# Nanobody designs against a DUF1934 domain-containing protein from Bacillota

Target sequence: MAEHVQITVRSTSRFGGQEDQLIFRGTGTLEKLPEGWHLRYEAANEADGSAIVSDVKLETATHRAVVINEADSGGYGLLLDPKTPTATRIDGGDGGSLTLNVVTQEVAWQLSRQGHGFITLAYTLLIGTQPLSVLRVELTLTKEENRT

Starting nanobody (the binder), numbered sequentially along its chain: QVQLVETGGGLVQAGGSLRLSCAASGRTFSTYSIAWFRQAPGTEREFVALINILDTPVYADSVKGRFVISRDNDKNMAYLQMNSLKSEDTAIYYCGASRSANVLRALSPRGYDYWGQGTQVTVSS

In silico complex, binder last:
Amino acid sequence: MAEHVQITVRSTSRFGGQEDQLIFRGTGTLEKLPEGWHLRYEAANEADGSAIVSDVKLETATHRAVVINEADSGGYGLLLDPKTPTATRIDGGDGGSLTLNVVTQEVAWQLSRQGHGFITLAYTLLIGTQPLSVLRVELTLTKEENRT
Amino acid sequence: QVQLVETGGGLVQAGGSLRLSCAASGRTFSTYSIAWFRQAPGTEREFVALINILDTPVYADSVKGRFVISRDNDKNMAYLQMNSLKSEDTAIYYCGASRSANVLRALSPRGYDYWGQGTQVTVSS
Repeated sequence: MAEHVQITVRSTSRFGGQEDQLIFRGTGTLEKLPEGWHLRYEAANEADGSAIVSDVKLETATHRAVVINEADSGGYGLLLDPKTPTATRIDGGDGGSLTLNVVTQEVAWQLSRQGHGFITLAYTLLIGTQPLSVLRVELTLTKEENRT
Repeated sequence: QVQLVETGGGLVQAGGSLRLSCAASGRTFSTYSIAWFRQAPGTEREFVALINILDTPVYADSVKGRFVISRDNDKNMAYLQMNSLKSEDTAIYYCGASRSANVLRALSPRGYDYWGQGTQVTVSS
């Protein structure tokens, strides 16, 4: 059964010494599955209102995450595997694409079936062997509930 | 709040060189990452190169070693030096500006808030 949750996403990224910190707030659904956890959410950037739609699957046996993001700037998928580098592609259409290597430093979570907890994702993106960006994404979940 | 104009395109023989310029008007050019994208007929815009606000460059594999991106914040200019040109480099080249430091946005055309009108580069055999 999926729980309705409120979500705060704090994302820090660094690219060539330039840091960017984003806070998104929104809502979604958290579901416990036999293989792990499934979070779907929509959230908006507090600073400019730009939106992200995200699908996050956490795998208990492998301790990795599959993240599918759709943002105003485009969509992408990430396989975050702490044990081995992975790759992602940024499609340019017409057969053109840019492949990034992904090195995962951390996939961690503490979640309850009641919709409370946190998820931490830390990873580095590379083009070839060149490090491009170091990212840390922290999601905080609380059960969505009415007040009297 | 940034207006961009590309110049320097033209017809060149394979193996030749061209230097593209991206002139910016408006305030705070130095706070934007600047990128070059290109578009051949029937395709989407393809990432070529970017340079962030700390002068860190990134190149697509197809142009690495042949193209050099640079910027001059005092003149509100960015440049793309294109060497050893090939016929597959034929395209309209666009410069774009973005305030984001998120690299995944910076590598996508959708991550750019401002664009120039483009300049044609044609490489003949």

All structures and binding effects here are computed, so experiments might show something different.

## Design 1

Suppose L104F is introduced into the binder's CDR3. What happens to binding?

Prediction: It likely improves, and the swap is kept. Leu104 rests against the target's Tyr76, Ile90 and Leu125. Phenylalanine retains these partners and also reaches Leu135, so the larger ring probably fills this hydrophobic patch more fully.

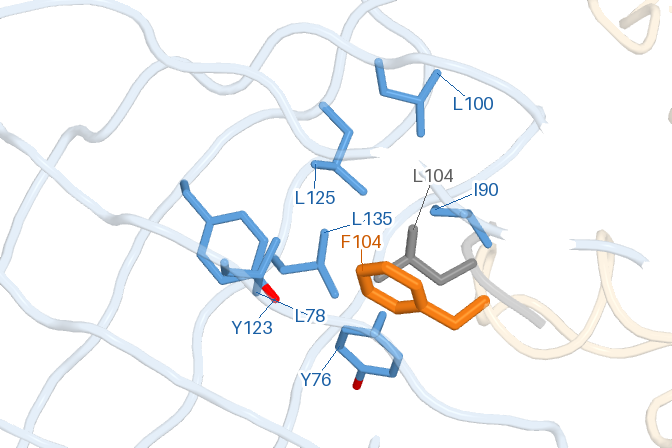
L104F near the target's Tyr76, Ile90, Leu125 and Leu135, with the old side chain gray, the new one orange and target residues blue. Only one of the repeated predictions is pictured each time, with dashes for its possible hydrogen bonds; the description keeps to bonds found in a majority of the models.

## Design 2

Should a variant with L50Y in CDR2 and F104K bind worse than the best design so far?

Prediction: Yes, worse. Tyr50 loses leucine's steady contact with the target's Phe15, Lys104 lets go of the target's Leu125 and Leu135, and the binder shifts position. A charge is plausibly unwelcome in that nonpolar patch, though either swap could be responsible.

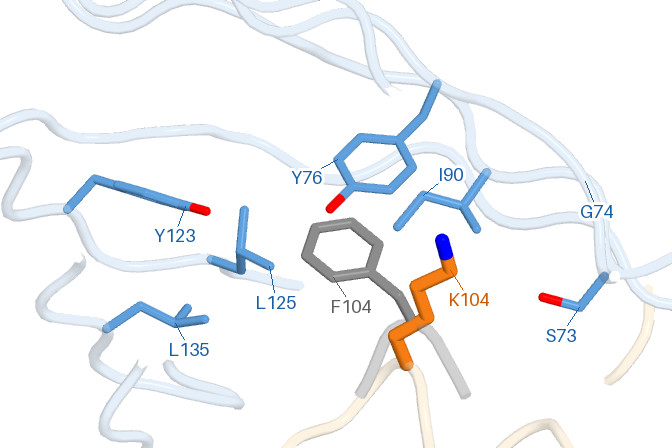
F104K beside the target's Tyr76, Ile90, Leu125 and Leu135.

## Design 3

What do F104G and R110F, both in CDR3, do to affinity?

Prediction: They reduce it sharply, and the binder cannot be placed reliably. Glycine removes the ring from the hydrophobic patch, while Phe110 cannot make arginine's hydrogen bond to the target's Asp72 backbone. Either loss may matter.

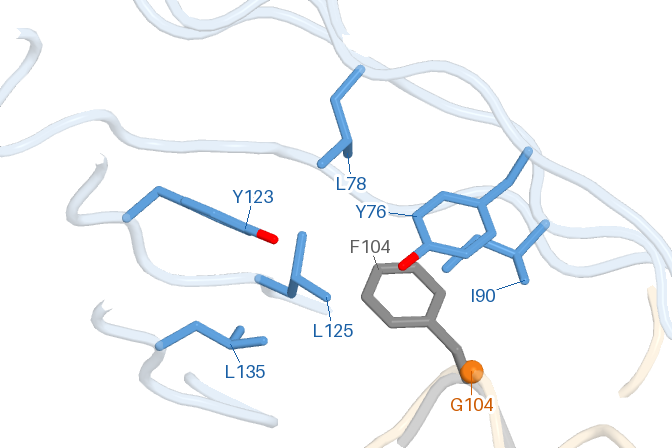
F104G with the target's Tyr76, Ile90, Leu125 and Leu135.

## Design 4

Does a variant with A101Q and L107Y in CDR3 bind more tightly than the best design so far?

Prediction: No, far less tightly, with no trustworthy binding arrangement. Ala101 lies against the target's Gln18, Glu19 and Asp20, its backbone hydrogen-bonded to Ser13. Leu107 meets the target's Ile90 and Leu98. Both replacements are larger and more polar, so crowding at either site is possible.

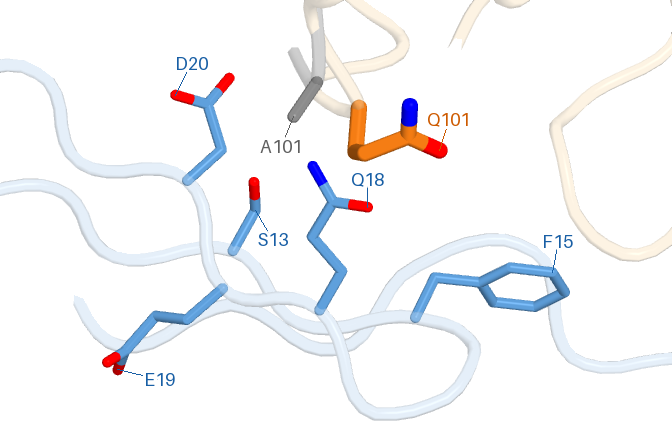
A101Q near the target's Ser13, Gln18, Glu19 and Asp20.

## Design 5

What do the CDR3 swaps N102F and A106L do to binding?

Prediction: They strengthen it greatly, and both are carried forward. Asn102 only grazes the target's Ser13 and Leu22. Phe102 spreads across the target's strands at Ser11 to Ser13 and Asp20 to Leu22, and takes over the Leu135 contact from the binder's Phe104. Leu106 meets the target's Phe15, as alanine does. The newly covered surface suggests Phe102 contributes more, but neither swap is tested alone.

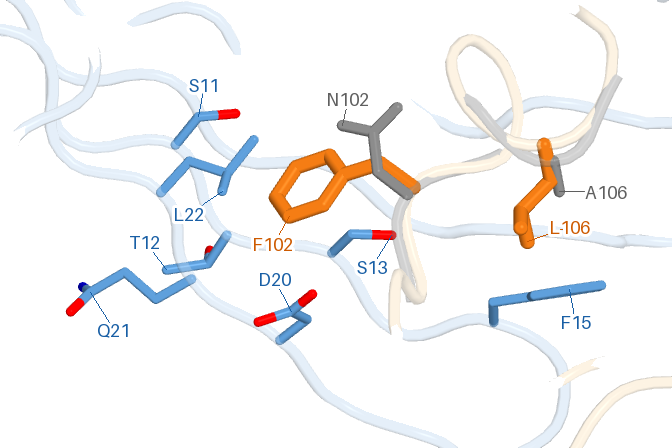
N102F and A106L with the target's Ser11, Ser13, Phe15, Asp20 and Leu22.

## Design 6

What happens to affinity when N52D is introduced into CDR2?

Prediction: Affinity falls. Asn52 hydrogen-bonds to the backbone of the target's Phe15, whereas Asp52 stays in contact without that bond. Asparagine's amide can donate a hydrogen bond and aspartate's carboxylate cannot, which probably explains the loss.

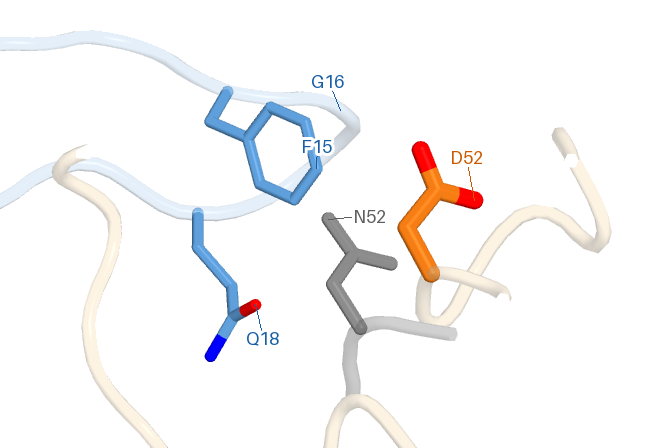
N52D beside the target's Phe15, Gly16 and Gln18.

## Design 7

Suppose CDR3 receives S100R. How does binding respond?

Prediction: It probably weakens. Ser100 only brushes the target's Gln18 and Asp20, and arginine forms a salt bridge with Asp20. However, the binder's Asn52 and Val58 lose their hydrogen bond and contact, respectively, with the target's Phe15. The new charge pair may not repay that disturbance.

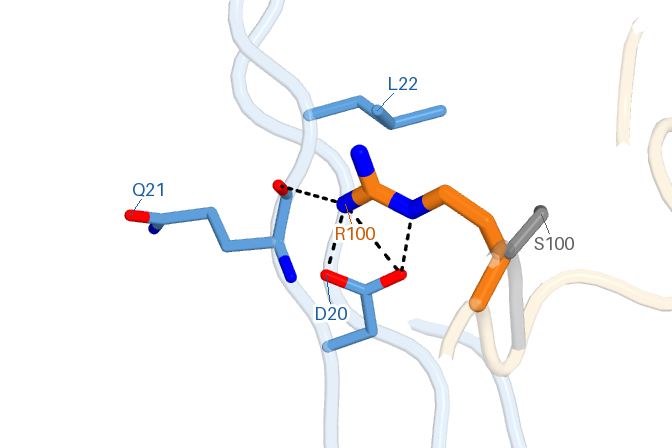
S100R near the target's Asp20, Gln21 and Leu22.

## Design 8

Should the S100T variant bind worse than the best design so far?

Prediction: Yes, worse. Like serine, threonine makes only glancing contact with the target's Gln18 and Asp20. The contacts do not explain the decline.

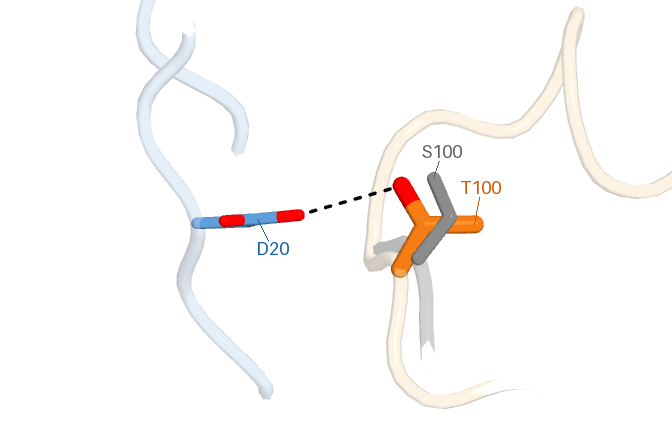
S100T near the target's Asp20.

## Design 9

What do R99Q and V103I in CDR3 do to affinity?

Prediction: They raise it, and both are kept. Gln99, like arginine, hardly reaches the target's Gln18 and Asp20. Ile103 retains valine's contacts with the target's Phe15 and Leu132, perhaps fitting more snugly with its extra carbon. The binder's Arg110 also gains a hydrogen bond to the target's Asp72 backbone. Neither swap can be credited alone.

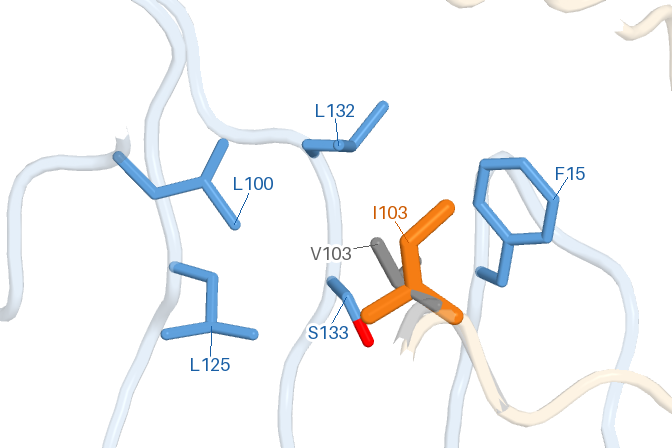
V103I with the target's Phe15, Leu100, Leu125 and Leu132.

## Design 10

Does a variant with F102Y and S108H in CDR3 bind more tightly than the best design so far?

Prediction: No, much less tightly. Tyr102 gains a hydrogen bond to the target's Ser11 but loses phenylalanine's contacts with Thr12, Asp20 and Gln21. His108 preserves serine's bond to the target's Ser73 backbone. This hints that the added hydroxyl unseats the ring, although histidine may contribute to the loss.

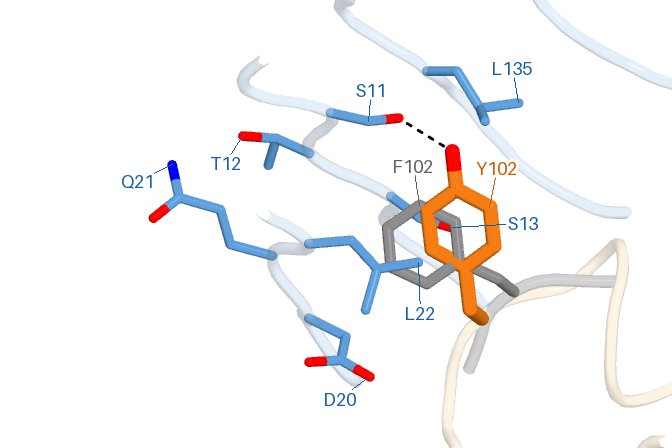
F102Y among the target's Ser11, Thr12, Asp20, Gln21 and Leu22.

## Design 11

What does pairing T56I in CDR2 with S100R do to binding?

Prediction: Nothing notable, and neither swap is kept. The binder's position 56 trades the target's Gly16 for Phe15. Arg100 again forms a salt bridge with the target's Asp20 and now touches Leu22, while the binder's Ser108 and Arg110 loosen their hold on the target's Ser73. Gains and losses may cancel.

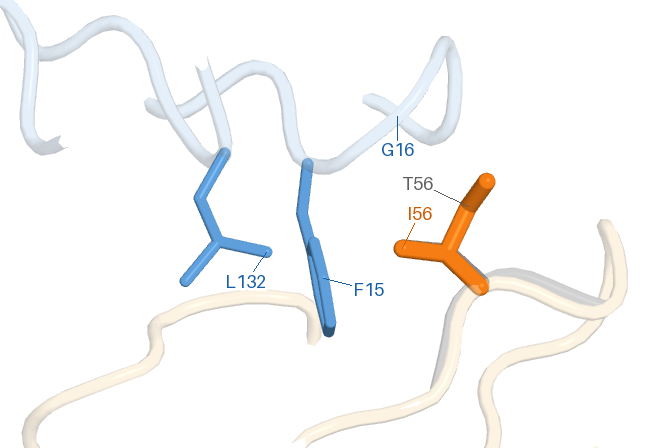
T56I near the target's Phe15, Gly16 and Leu132.

## Design 12

What happens to affinity when N52D is introduced into the best design so far, which now includes Gln99 and Ile103?

Prediction: Affinity falls. Asp52 touches the target's Phe15 and Gly16, but asparagine's bond to the Phe15 backbone disappears again. The same result in both backgrounds supports the need for a hydrogen-bond donor here.

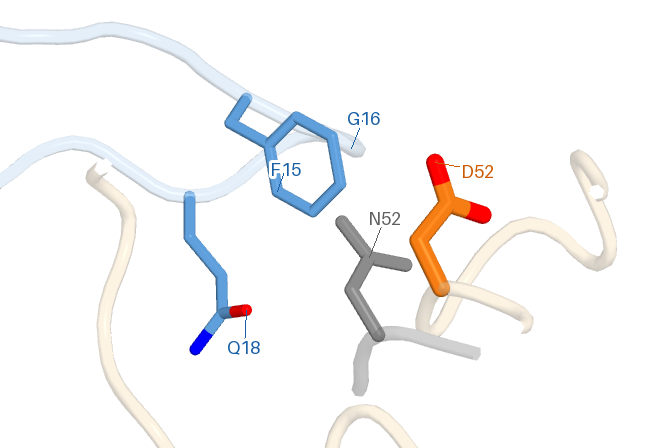
N52D with the target's Phe15, Gly16 and Gln18.

## Design 13

Suppose R110N is made in CDR3. What happens to binding?

Prediction: Probably little changes, so Arg110 stays. Asparagine gives up arginine's close packing against the target's Asp72 and Ser73 but retains the hydrogen bond to the Asp72 backbone. Length and positive charge therefore seem dispensable at this target loop.

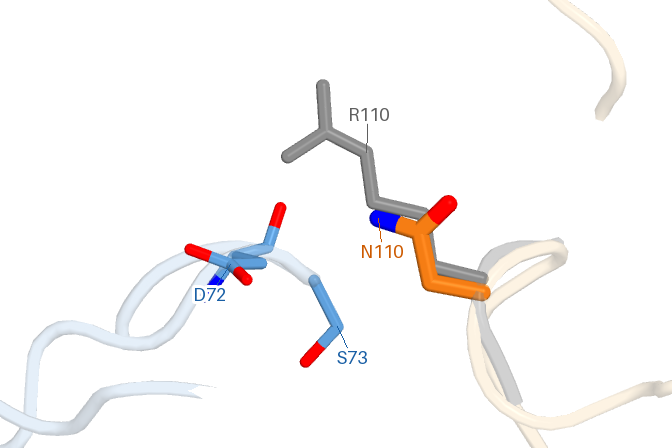
R110N beside the target's Asp72 and Ser73.

## Design 14

Should the I103F variant bind worse than the best design so far?

Prediction: Yes, far worse. Phe103 keeps isoleucine's contacts with the target's Phe15 and Leu132 and adds Leu98 and Leu100. Yet the binder's Asn52 and framework Glu46 lose their bonds to the backbones of the target's Phe15 and Gly95, respectively. The ring may be too bulky, displacing other parts of the interface.

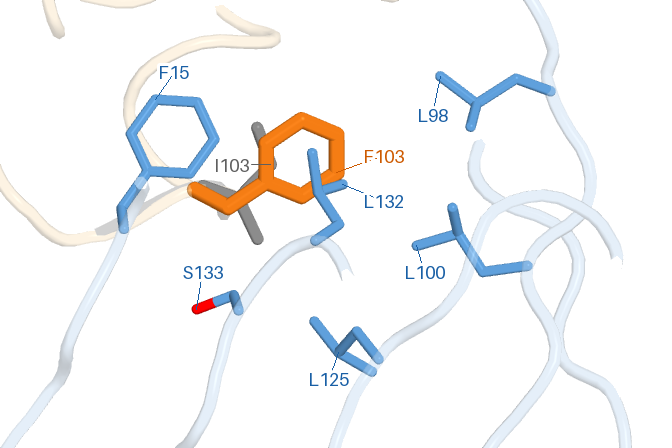
I103F among the target's Phe15, Leu98, Leu100 and Leu132.

## Design 15

What do S33L in CDR1 and S108N do to affinity?

Prediction: They leave it about the same, and neither is adopted. Ser33 scarcely meets the target's Gln18, while leucine reaches Phe15. Asn108 stays against the target's Ser73 but lacks serine's bond to its backbone. A hydrophobic gain may offset a polar loss, or both may be minor.

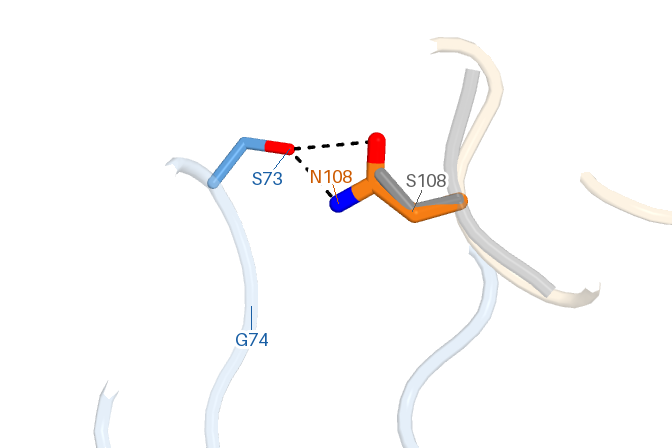
S108N near the target's Ser73 and Gly74.

## Design 16

Does a variant with S33W and S108G bind more tightly than the best design so far?

Prediction: No, far less tightly. Trp33 hydrogen-bonds to the target's Gln18, while Gly108 loses the bond and nearly all contact with the target's Ser73. The binder's framework Glu46 and Phe47 also lose their bonds to the target's loop at Gly95 and Gly92. Tryptophan's bulk or glycine's flexibility could be the cause.

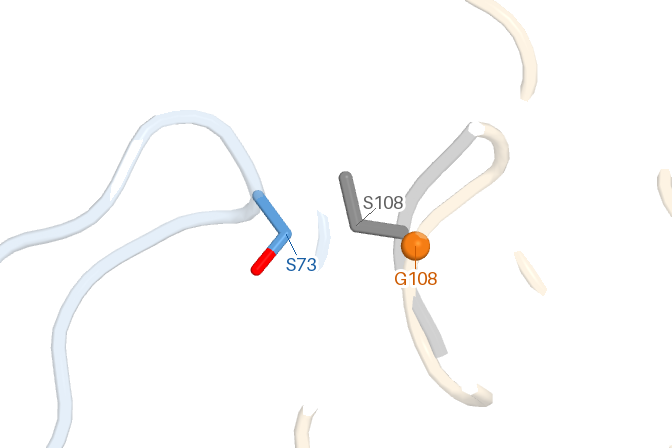
S108G beside the target's Ser73.

## Design 17

What do F102Y and R110S together do to binding?

Prediction: They weaken it greatly. Tyr102 again bonds to the target's Ser11 while losing Thr12, Asp20 and Gln21. Ser110 lacks arginine's bond to the target's Asp72 backbone and only skims Ser73. Both pairings containing F102Y fare badly, which casts suspicion on tyrosine without isolating it.

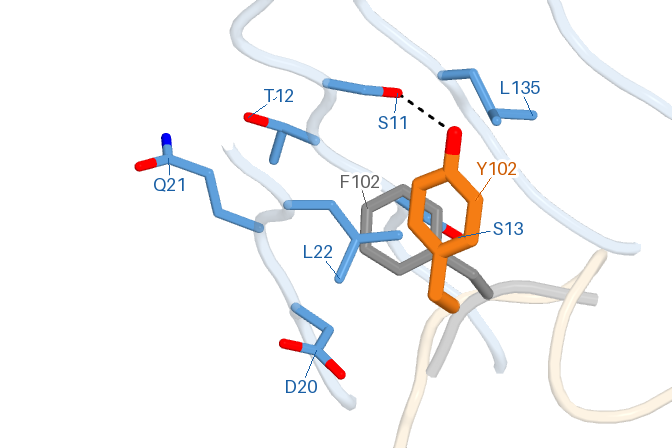
F102Y with the target's Ser11, Thr12, Asp20, Gln21 and Leu22.

## Design 18

What happens to affinity when F104M is introduced?

Prediction: Affinity falls steeply. Methionine touches the same target residues as phenylalanine, Tyr76, Ile90 and Leu125, but the binder's Glu46 and Phe47 lose their bonds to the target's glycine-rich loop. Since leucine also fares worse here, the ring's size and rigidity probably matter beyond hydrophobicity alone.

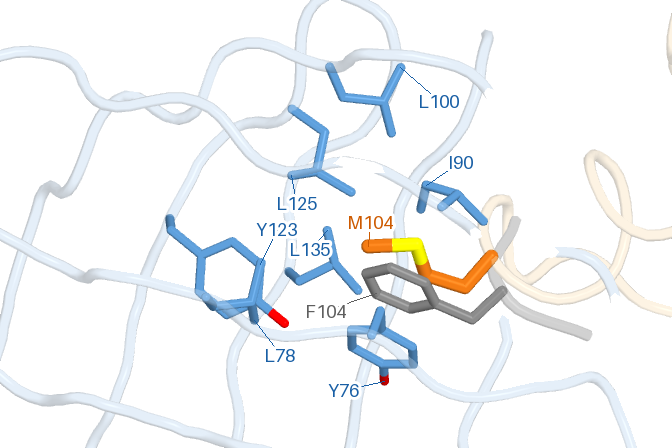
F104M near the target's Tyr76, Ile90 and Leu125.

## What the target wants

Design 9 is the best overall, carrying R99Q, N102F, V103I, L104F and A106L. It has a confidently modelled interface and is predicted to bind far better than the starting nanobody.

Final sequence: QVQLVETGGGLVQAGGSLRLSCAASGRTFSTYSIAWFRQAPGTEREFVALINILDTPVYADSVKGRFVISRDNDKNMAYLQMNSLKSEDTAIYYCGASQSAFIFRLLSPRGYDYWGQGTQVTVSS

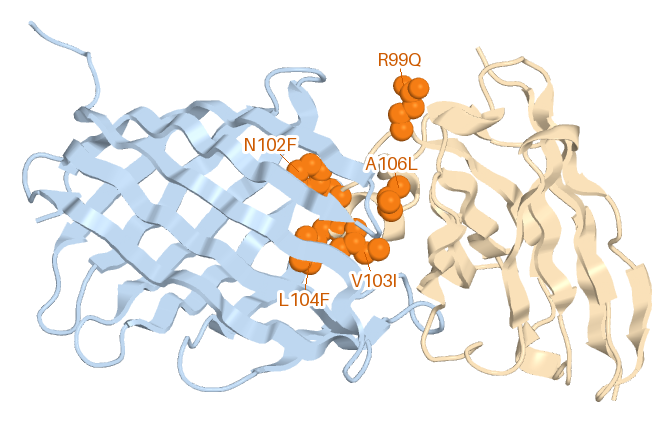
The final complex, with the target pale blue, the binder pale orange and side chains that differ from the start as orange spheres.

The predictions favor a hydrophobic CDR3 fitted to the target's strands. Phenylalanine suits binder position 102, across the target's Ser11 to Ser13 and Asp20 to Leu22, and position 104, against Tyr76, Ile90 and Leu125. Position 103 favors a branched aliphatic side chain beside the target's Phe15 and Leu132. The best design also keeps a small Ala101, with Leu106 and Leu107 covering nonpolar surface.

Around this core, the predictions favor a donor such as asparagine at binder position 52 for the target's Phe15 backbone, and arginine or asparagine at 110 for the Asp72 backbone. They also favor preserving the framework's hydrogen bonds to the target's Gly92 and Gly95.

Swaps to avoid, each predicted to weaken binding on its own, are N52D, S100R, S100T, I103F and F104M. Tyr102, Trp33, and lysine or glycine at 104 are suspect, though seen only in pairs. An added salt bridge or bulkier side chain is not favored when it costs the binder its existing backbone bonds to the target.